Engineer: The target is a bacterial resolvase/invertase-type recombinase catalytic domain-containing protein.

Target sequence: MTEEKFTAVYLMVRKEELRPEDEGSYEKPLAAQREACLAFIRENLPAEDQDAVSIYTSRSQLFMDMDRKKVKRLVVYELDRLAADTKELEGILFECRSAGVPVLAVR

Starting minibinder: MSKEEIIEKIAEKFEEGGEESEKEIMKLLKELAKHLTGLDAKLALSNNPKVQIEFARILVLNFFVKQ

Computed backbone of the complex, before any changes:
Amino acid sequence: MTEEKFTAVYLMVRKEELRPEDEGSYEKPLAAQREACLAFIRENLPAEDQDAVSIYTSRSQLFMDMDRKKVKRLVVYELDRLAADTKELEGILFECRSAGVPVLAVR
Amino acid sequence: MSKEEIIEKIAEKFEEGGEESEKEIMKLLKELAKHLTGLDAKLALSNNPKVQIEFARILVLNFFVKQ
């Protein structure tokens, strides 16, 4: 049985990005990021890509699925969601390229 | 040149292909970096040409997806 590829959305919020009204919880800022990425998908990708979206908050799970050829493309809010450090980001971008996974950033 | 004009020129160079086009893309990225901040500027000015080229691919892809 062959699984169809998904558009992956990777969400990440750092502790220093939390606002006082978040009260130490990541749930609301992650949800806001999720909604922005999903809106981007609705507005910019063709209809056939709308039903196959998978949400990730684990980078290791994302890369495991990329290695298993499950990921059609990766959507992030910004590239710095993947890594803040340039050298780490370089490695991630090469992993995506090696897996044939285009990267889209909402911003 | 505007940011958009620079990205369009980068796309043209990708279509042309070849080693000389990649050198031109890296020059265009240095010019583009004047319009960028933070991590984007660092990627555009990376001392690793493969990173610069991959960042340029992402920029072009996003530009035309958002059209």

All structures and binding changes here are computed predictions, not laboratory measurements.

The first design makes the binder swaps Asn48His and Asn62Val. Loop residue Asn48 grazes target Glu90 and Phe94, while Asn62, on helix 4, rests against target Leu104 and hydrogen-bonds to the backbone of Val103 and Ala105. What happens?

Analyst: The modelled interface deteriorates sharply, leaving no reliable placement for the binder. Valine's side chain cannot make those hydrogen bonds, a plausible cost, though either swap could be responsible. The start remains the working design.

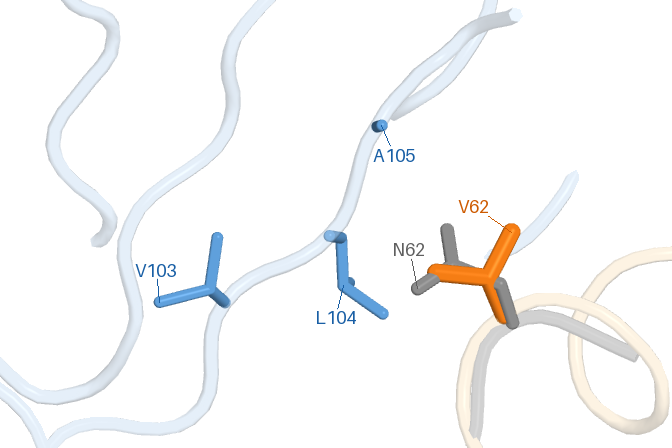
Binder Asn62Val overlaid on the earlier pose, with the old side chain gray, the new one orange, and target Val103, Leu104 and Ala105 blue. Throughout, dashed lines are the polar contacts of just the one model drawn; the text goes by what most predictions agree on, which may be fewer bonds.

Engineer: What about Asn48Gly in that loop with Arg57Asn? On helix 4, binder Arg57 lies against target Arg97 despite their like charges.

Analyst: The pair is expected to hurt badly, and its contacts are uncertain. Glycine may loosen the loop, or arginine's long side chain may supply packing that outweighs the repulsion.

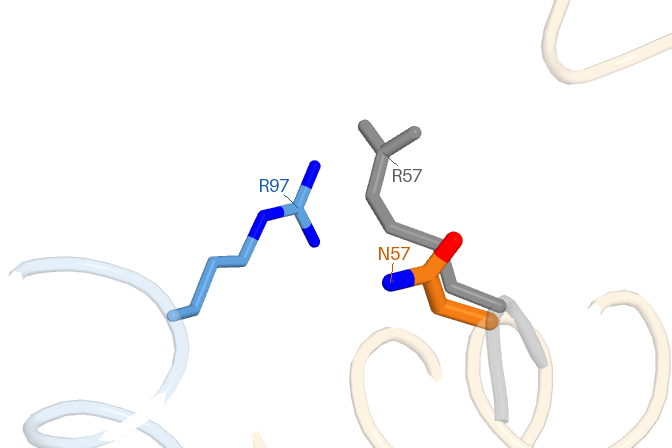
Binder Arg57Asn beside target Arg97.

Engineer: Next come Leu39Phe and Val51Arg. Leu39, on binder helix 3, touches target Asp80, Thr86 and Leu89; Val51, on helix 4, meets target Glu90 and Phe94.

Analyst: That is computed to be unfavorable, with no dependable docking. Both replacements are larger, so crowding is possible at either site.

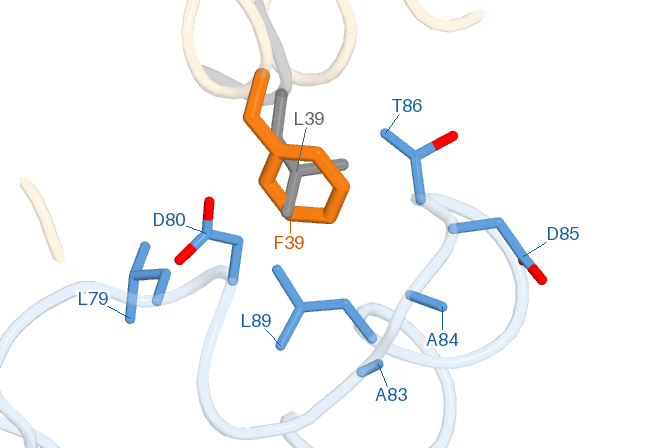
Binder Leu39Phe near target Asp80, Thr86 and Leu89.

Engineer: And Glu54Asp with Lys66Gly, both on helix 4? Glu54 forms a salt bridge with target Arg97. Lys66 leans on target Phe40 and hydrogen-bonds to the backbone of Ala105 and Val106.

Analyst: The modelled interface deteriorates greatly, and the binder's position becomes unclear. Aspartate may be too short for the salt bridge, while glycine removes the lysine side chain altogether. Their effects cannot be separated.

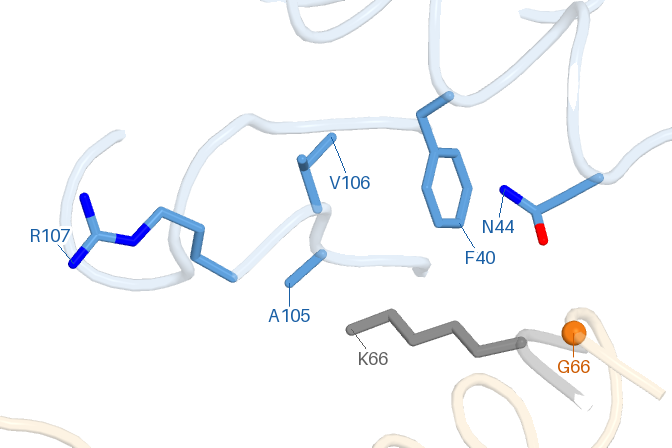
Binder Lys66Gly with target Phe40, Ala105 and Val106.

Engineer: How does Leu61Ala fare alone? This helix 4 leucine sits against target Pro102 and Leu104.

Analyst: It is computed to be about neutral and is not carried forward. Ala61 only brushes target Leu104. Binder Lys50 leaves target Phe94 and some backbone hydrogen bonds disappear, but binder Ile58 gains target Leu79. The leucine's bulk seems dispensable.

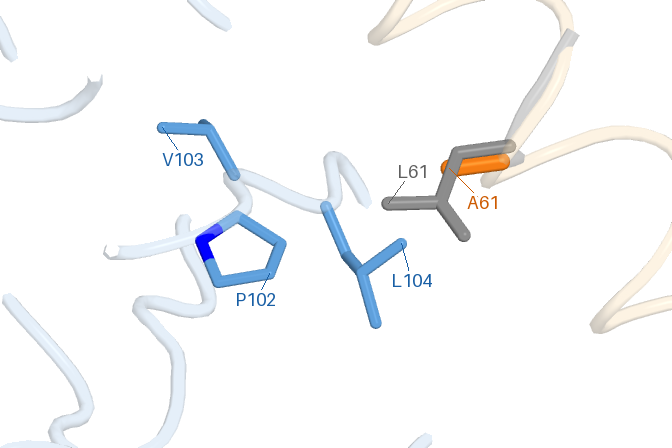
Binder Leu61Ala beside target Pro102, Val103 and Leu104.

Engineer: What of Val65Leu? Near the end of helix 4, Val65 contacts target Asn44 and Leu104.

Analyst: This swap is expected to hurt, and no trustworthy arrangement emerges. Both residues are hydrophobic, so leucine's longer reach or different shape is the likely difficulty.

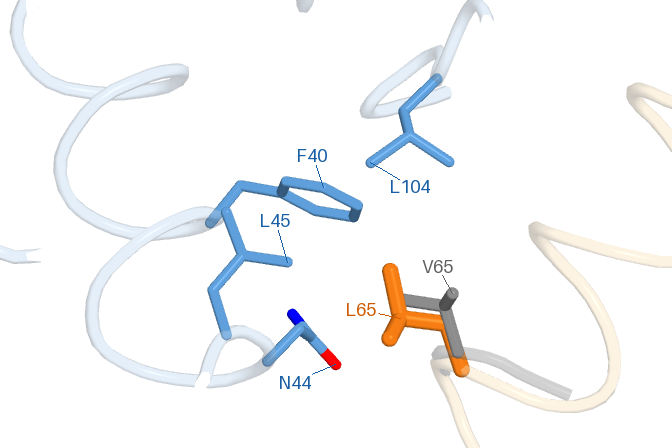
Binder Val65Leu among target Phe40, Asn44, Leu45 and Leu104.

Engineer: Take Val51Tyr alone, replacing the valine against target Glu90 and Phe94.

Analyst: The modelled interface deteriorates. The new contacts are unresolved, but a large, rigid ring may fit poorly against this target helix.

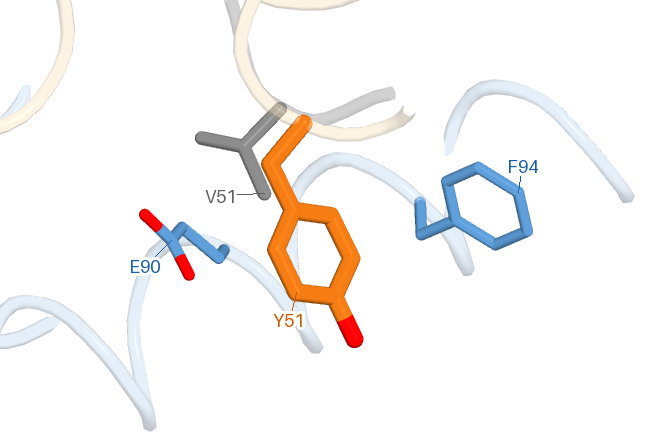
Binder Val51Tyr facing target Glu90 and Phe94.

Engineer: Suppose Leu45Ala accompanies Val65Leu. Leu45, on helix 3, has no consistent target contact, while Val65 touches target Asn44 and Leu104.

Analyst: The combination is computed to be unfavorable, with the binder's placement in doubt. Val65Leu alone behaves similarly, so this says little about position 45.

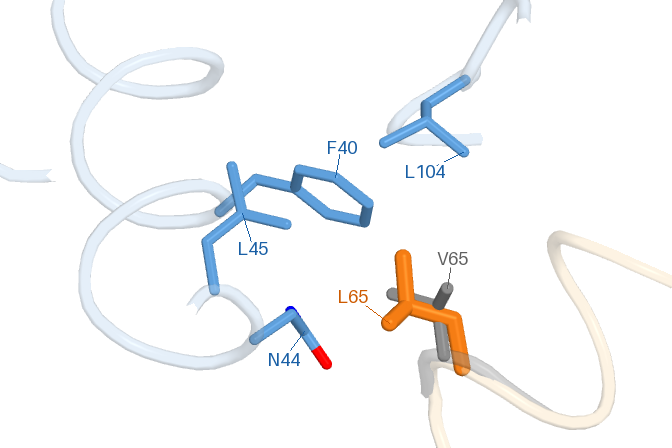
Binder Val65Leu near target Asn44 and Leu104.

Engineer: How about Asp40Phe with Arg57Gln? Asp40, on helix 3, skims target Leu79, and Arg57 adjoins target Arg97.

Analyst: Together they are expected to hurt. There is no reliable geometry to explain why; offering a hydrophobic ring and removing a like charge evidently do not suffice here.

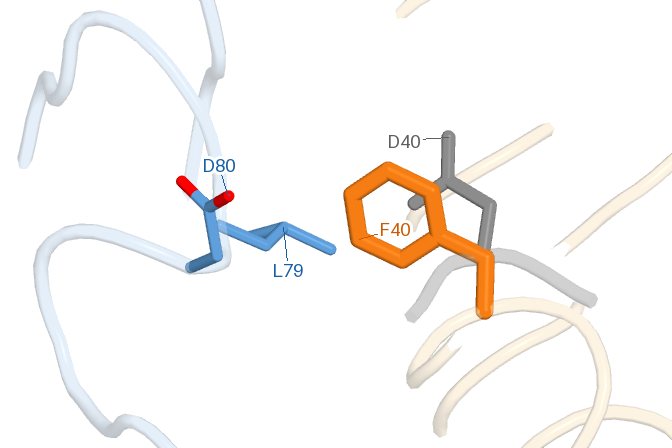
Binder Asp40Phe beside target Leu79 and Asp80.

Engineer: Arg57Lys and Lys66Arg both preserve charge. Arg57 meets target Arg97, and Lys66 meets target Phe40 and the backbone of Ala105 and Val106. What follows?

Analyst: The modelled interface deteriorates. Lys57 stays near the charge of target Arg97 but loses the packing. Arg66 keeps target Phe40 and Val106 but not Ala105, and binder Asn62 loses its bond to target Val103. Shape may matter as well as charge.

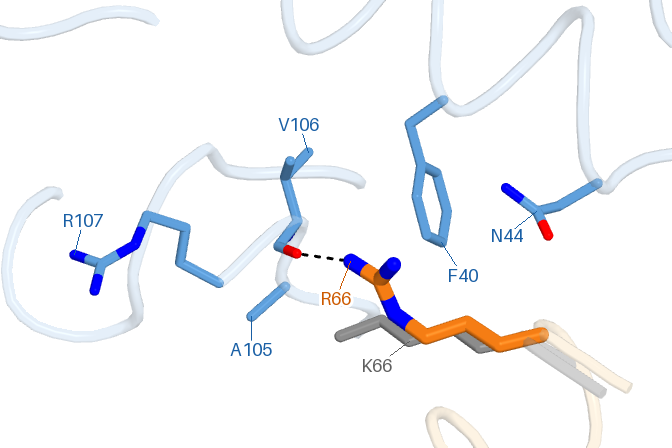
Binder Lys66Arg with target Phe40, Ala105 and Val106.

Engineer: Consider Val51Phe and Leu61Lys. The valine touches target Glu90 and Phe94, the leucine target Pro102 and Leu104.

Analyst: That design is computed to be unfavorable. Phe51 contacts target Glu90 and Leu93, while Lys61 retains only Leu104. Binder Lys50 loses target Phe94, and binder Asn62 its bond to target Val103. The tyrosine result casts suspicion on the ring, though lysine may contribute.

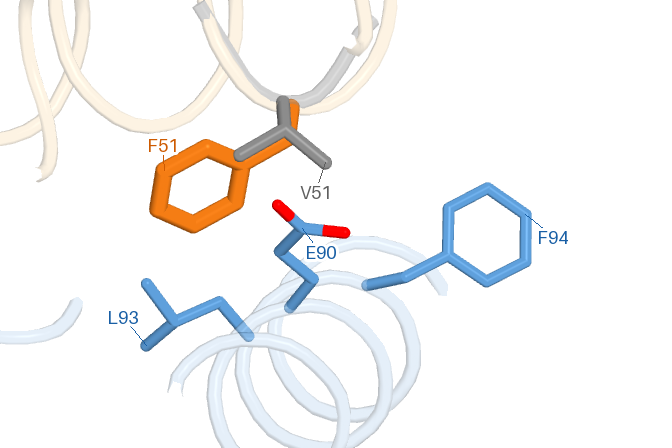
Binder Val51Phe against target Glu90, Leu93 and Phe94.

Engineer: What about Leu61Ile plus Val65Ile? Both old residues touch target Leu104, with Leu61 also on target Pro102 and Val65 on target Asn44.

Analyst: These swaps are expected to hurt. Ile65 keeps valine's partners, whereas Ile61 just grazes target Leu104. Alanine at 61 gives up similar packing without penalty, so extra bulk at 65 or branching near the backbone at 61 seems a likelier cause.

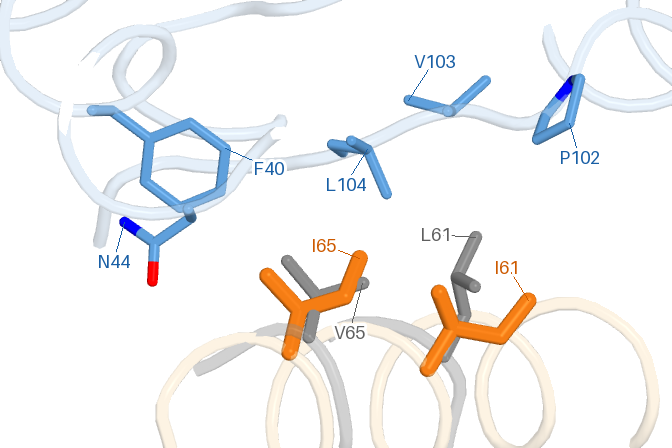
Binder Leu61Ile and Val65Ile with target Asn44, Pro102 and Leu104.

Engineer: Now Lys42Tyr with Asn48His. Lys42, on helix 3, lightly contacts target Thr86, as Asn48 does target Glu90 and Phe94.

Analyst: The result is computed to be strongly unfavorable, without a credible bound arrangement. Both designs containing His48 fare badly, suggesting a poor fit in the loop, but neither isolates it.

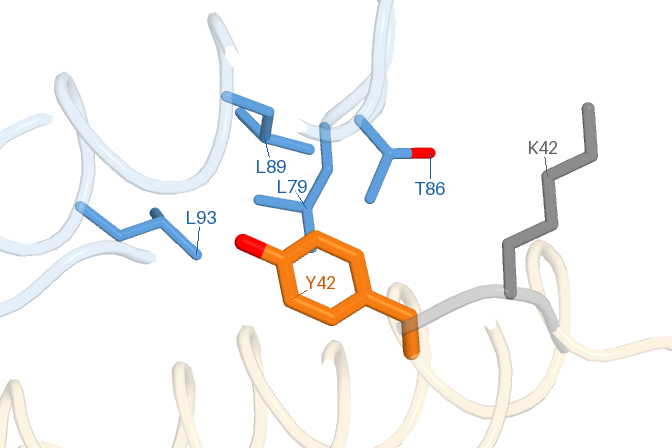
Binder Lys42Tyr overlaid on the earlier pose, near target Leu79, Thr86, Leu89 and Leu93.

Engineer: And Leu39Ile with Asn48Ser? Leu39 rests on target Asp80, Thr86 and Leu89, and Asn48 skims target Glu90 and Phe94.

Analyst: The modelled interface improves, and this becomes the working design. Ile39 keeps the same partners and Ser48 has no persistent target contact, so the contacts do not explain the gain or show which swap provides it.

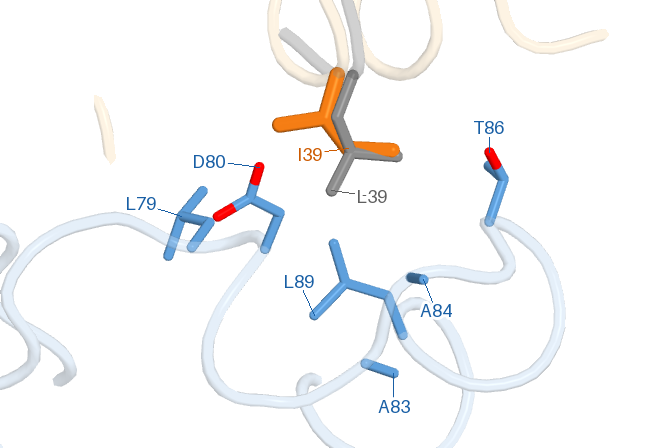
Binder Leu39Ile among target Asp80, Thr86 and Leu89.

Engineer: On that background, what do Ile58Leu and Asn62Asp do? Ile58, on helix 4, touches target Leu93. Asn62 contacts target Leu104 and bonds to the backbone of Val103 and Ala105.

Analyst: They are expected to hurt greatly, and the docking becomes uncertain. Aspartate, like valine, lacks asparagine's side-chain hydrogen-bond donor, and it may put negative charge near backbone carbonyls. Altered packing at 58 could also matter.

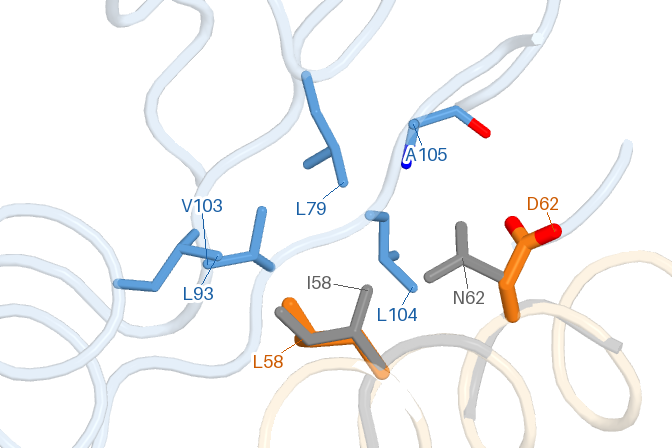
Binder Ile58Leu and Asn62Asp overlaid on the earlier pose, with target Leu93, Val103, Leu104 and Ala105.

Engineer: Next are Lys23Glu and Val51Leu. Lys23, on helix 2, makes no lasting target contact; Val51 lies against target Glu90 and Phe94.

Analyst: The pair is computed to be favorable, and both join the working design. Leu51 contacts target Thr86 and Glu90, binder Ser48 now hydrogen-bonds to that Glu90, and binder Ile58 reaches target Leu79. Binder Asn62 and Lys66 lose their bonds to target Val103 and Ala105, respectively. Leucine may add reach without a ring's bulk or arginine's charge, though Lys23Glu could contribute.

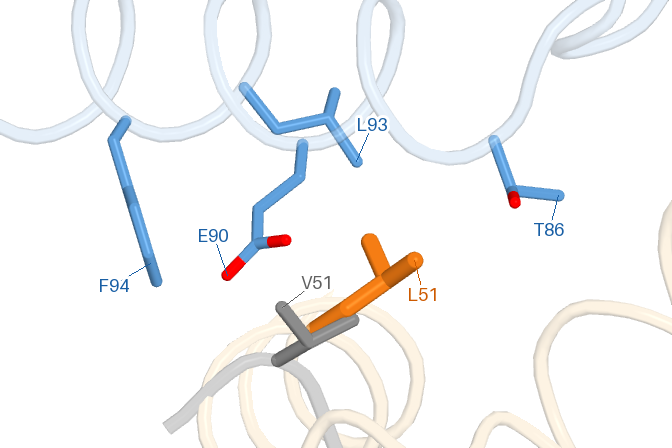
Binder Val51Leu with target Thr86, Glu90, Leu93 and Phe94.

Engineer: What does Asp40Asn do alone? Asp40 currently brushes target Leu79 and Arg107.

Analyst: It is expected to help, so the working design takes it on. Asn40 keeps those faint contacts, binder Lys42 settles against target Thr86, and binder Glu54 loses contact with target Phe94. Removing a charge near hydrophobic Leu79 may lower the cost of shedding water, but the contacts give no clear explanation.

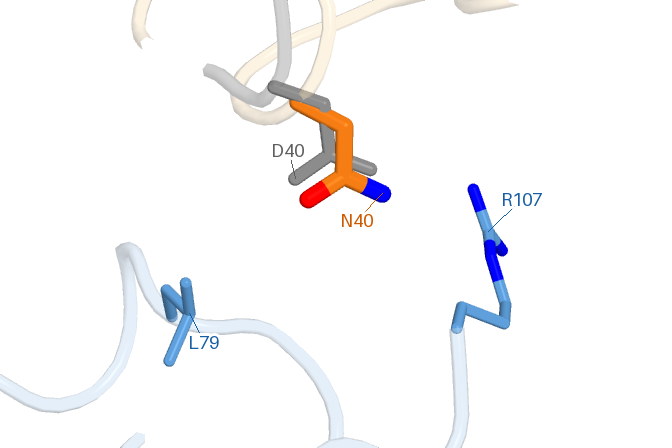
Binder Asp40Asn near target Leu79 and Arg107.

Engineer: How about Ile58Tyr with Lys66Val? Ile58 now sits among target Leu79, Leu93 and Val103. Lys66 touches target Phe40 and bonds to the Val106 backbone.

Analyst: The modelled interface deteriorates severely. Tyr58 keeps target Leu79 and Val103 and adds Leu104 and Ala105, but loses Leu93. Val66 retains target Phe40 without the hydrogen bond, and binder Leu43 trades target Leu79 for Thr86. An oversized ring, the missing lysine or both may be responsible.

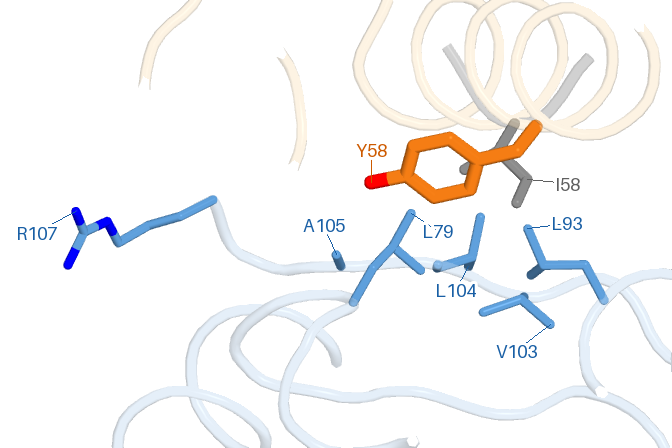
Binder Ile58Tyr among target Leu79, Leu93, Val103, Leu104 and Ala105.

Engineer: Ser48Asn and Leu51Val restore two starting residues. Ser48 hydrogen-bonds to target Glu90, and Leu51 touches target Thr86 and Glu90. What happens?

Analyst: The reversal is computed to be unfavorable, so the working design stands. Asn48 loses the bond, Val51 returns to target Glu90 and Phe94, and binder Leu43 and Ile58 leave target Leu79. Binder Ile39 replaces Lys42 against target Thr86. The bonds to target Val103 and Ala105 return, suggesting they are worth less than the Glu90 bond and Leu79 packing together.

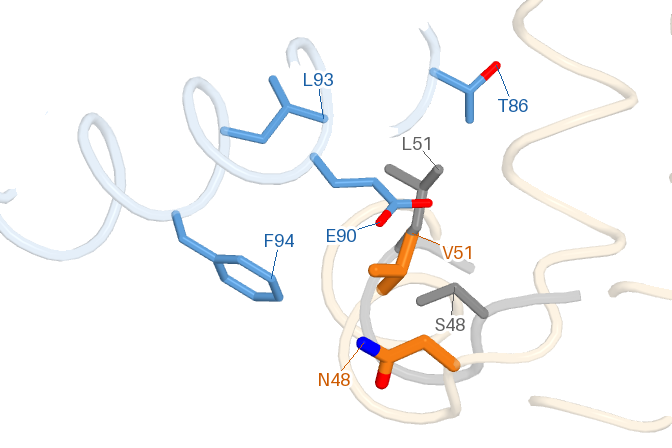
Binder Ser48Asn and Leu51Val beside target Thr86, Glu90, Leu93 and Phe94.

Engineer: Which design comes out best overall?

Analyst: The one carrying Lys23Glu, Leu39Ile, Asp40Asn, Asn48Ser and Val51Leu. Its modelled interface improves greatly over the start and is predicted with confidence.

Its sequence is: MSKEEIIEKIAEKFEEGGEESEEEIMKLLKELAKHLTGINAKLALSNSPKLQIEFARILVLNFFVKQ

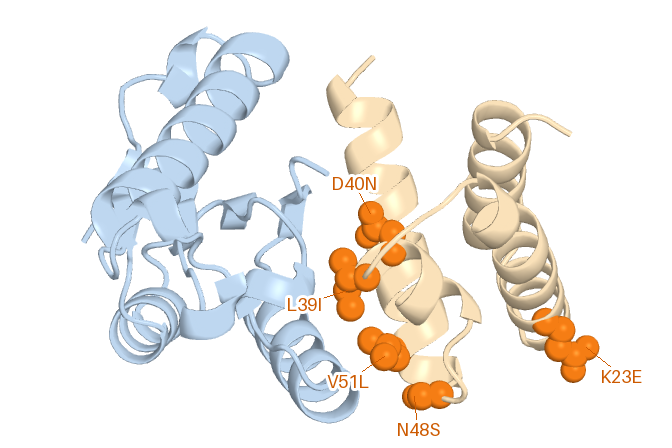
The whole final complex, with the target pale blue, the binder pale orange and side chains that differ from the start as orange spheres.

Engineer: So what does this target want from a binder?

Analyst: The predictions favor medium-sized aliphatic side chains against the target's helical surface from Leu79 to Leu93: binder Ile39, Leu43, Leu51 and Ile58, accompanied by the unvaried Phe55. They also favor neutral asparagine at binder position 40 and, alongside Leu51, a small serine at 48 that can bond to target Glu90.

Along helix 4, they favor keeping Glu54 and Arg57 against target Arg97, Asn62 and Lys66 as hydrogen-bond donors to the target backbone at Ala105 and Val106, and a compact valine at 65. Position 61 tolerates alanine.

They disfavor aromatic rings at binder position 51 and leucine at 65. With less certainty, because those swaps come in pairs, they also disfavor rings at 39, 40, 42 and 58, histidine or glycine at 48, shorter side chains at 54 and 57, and loss of the donors at 62 and 66.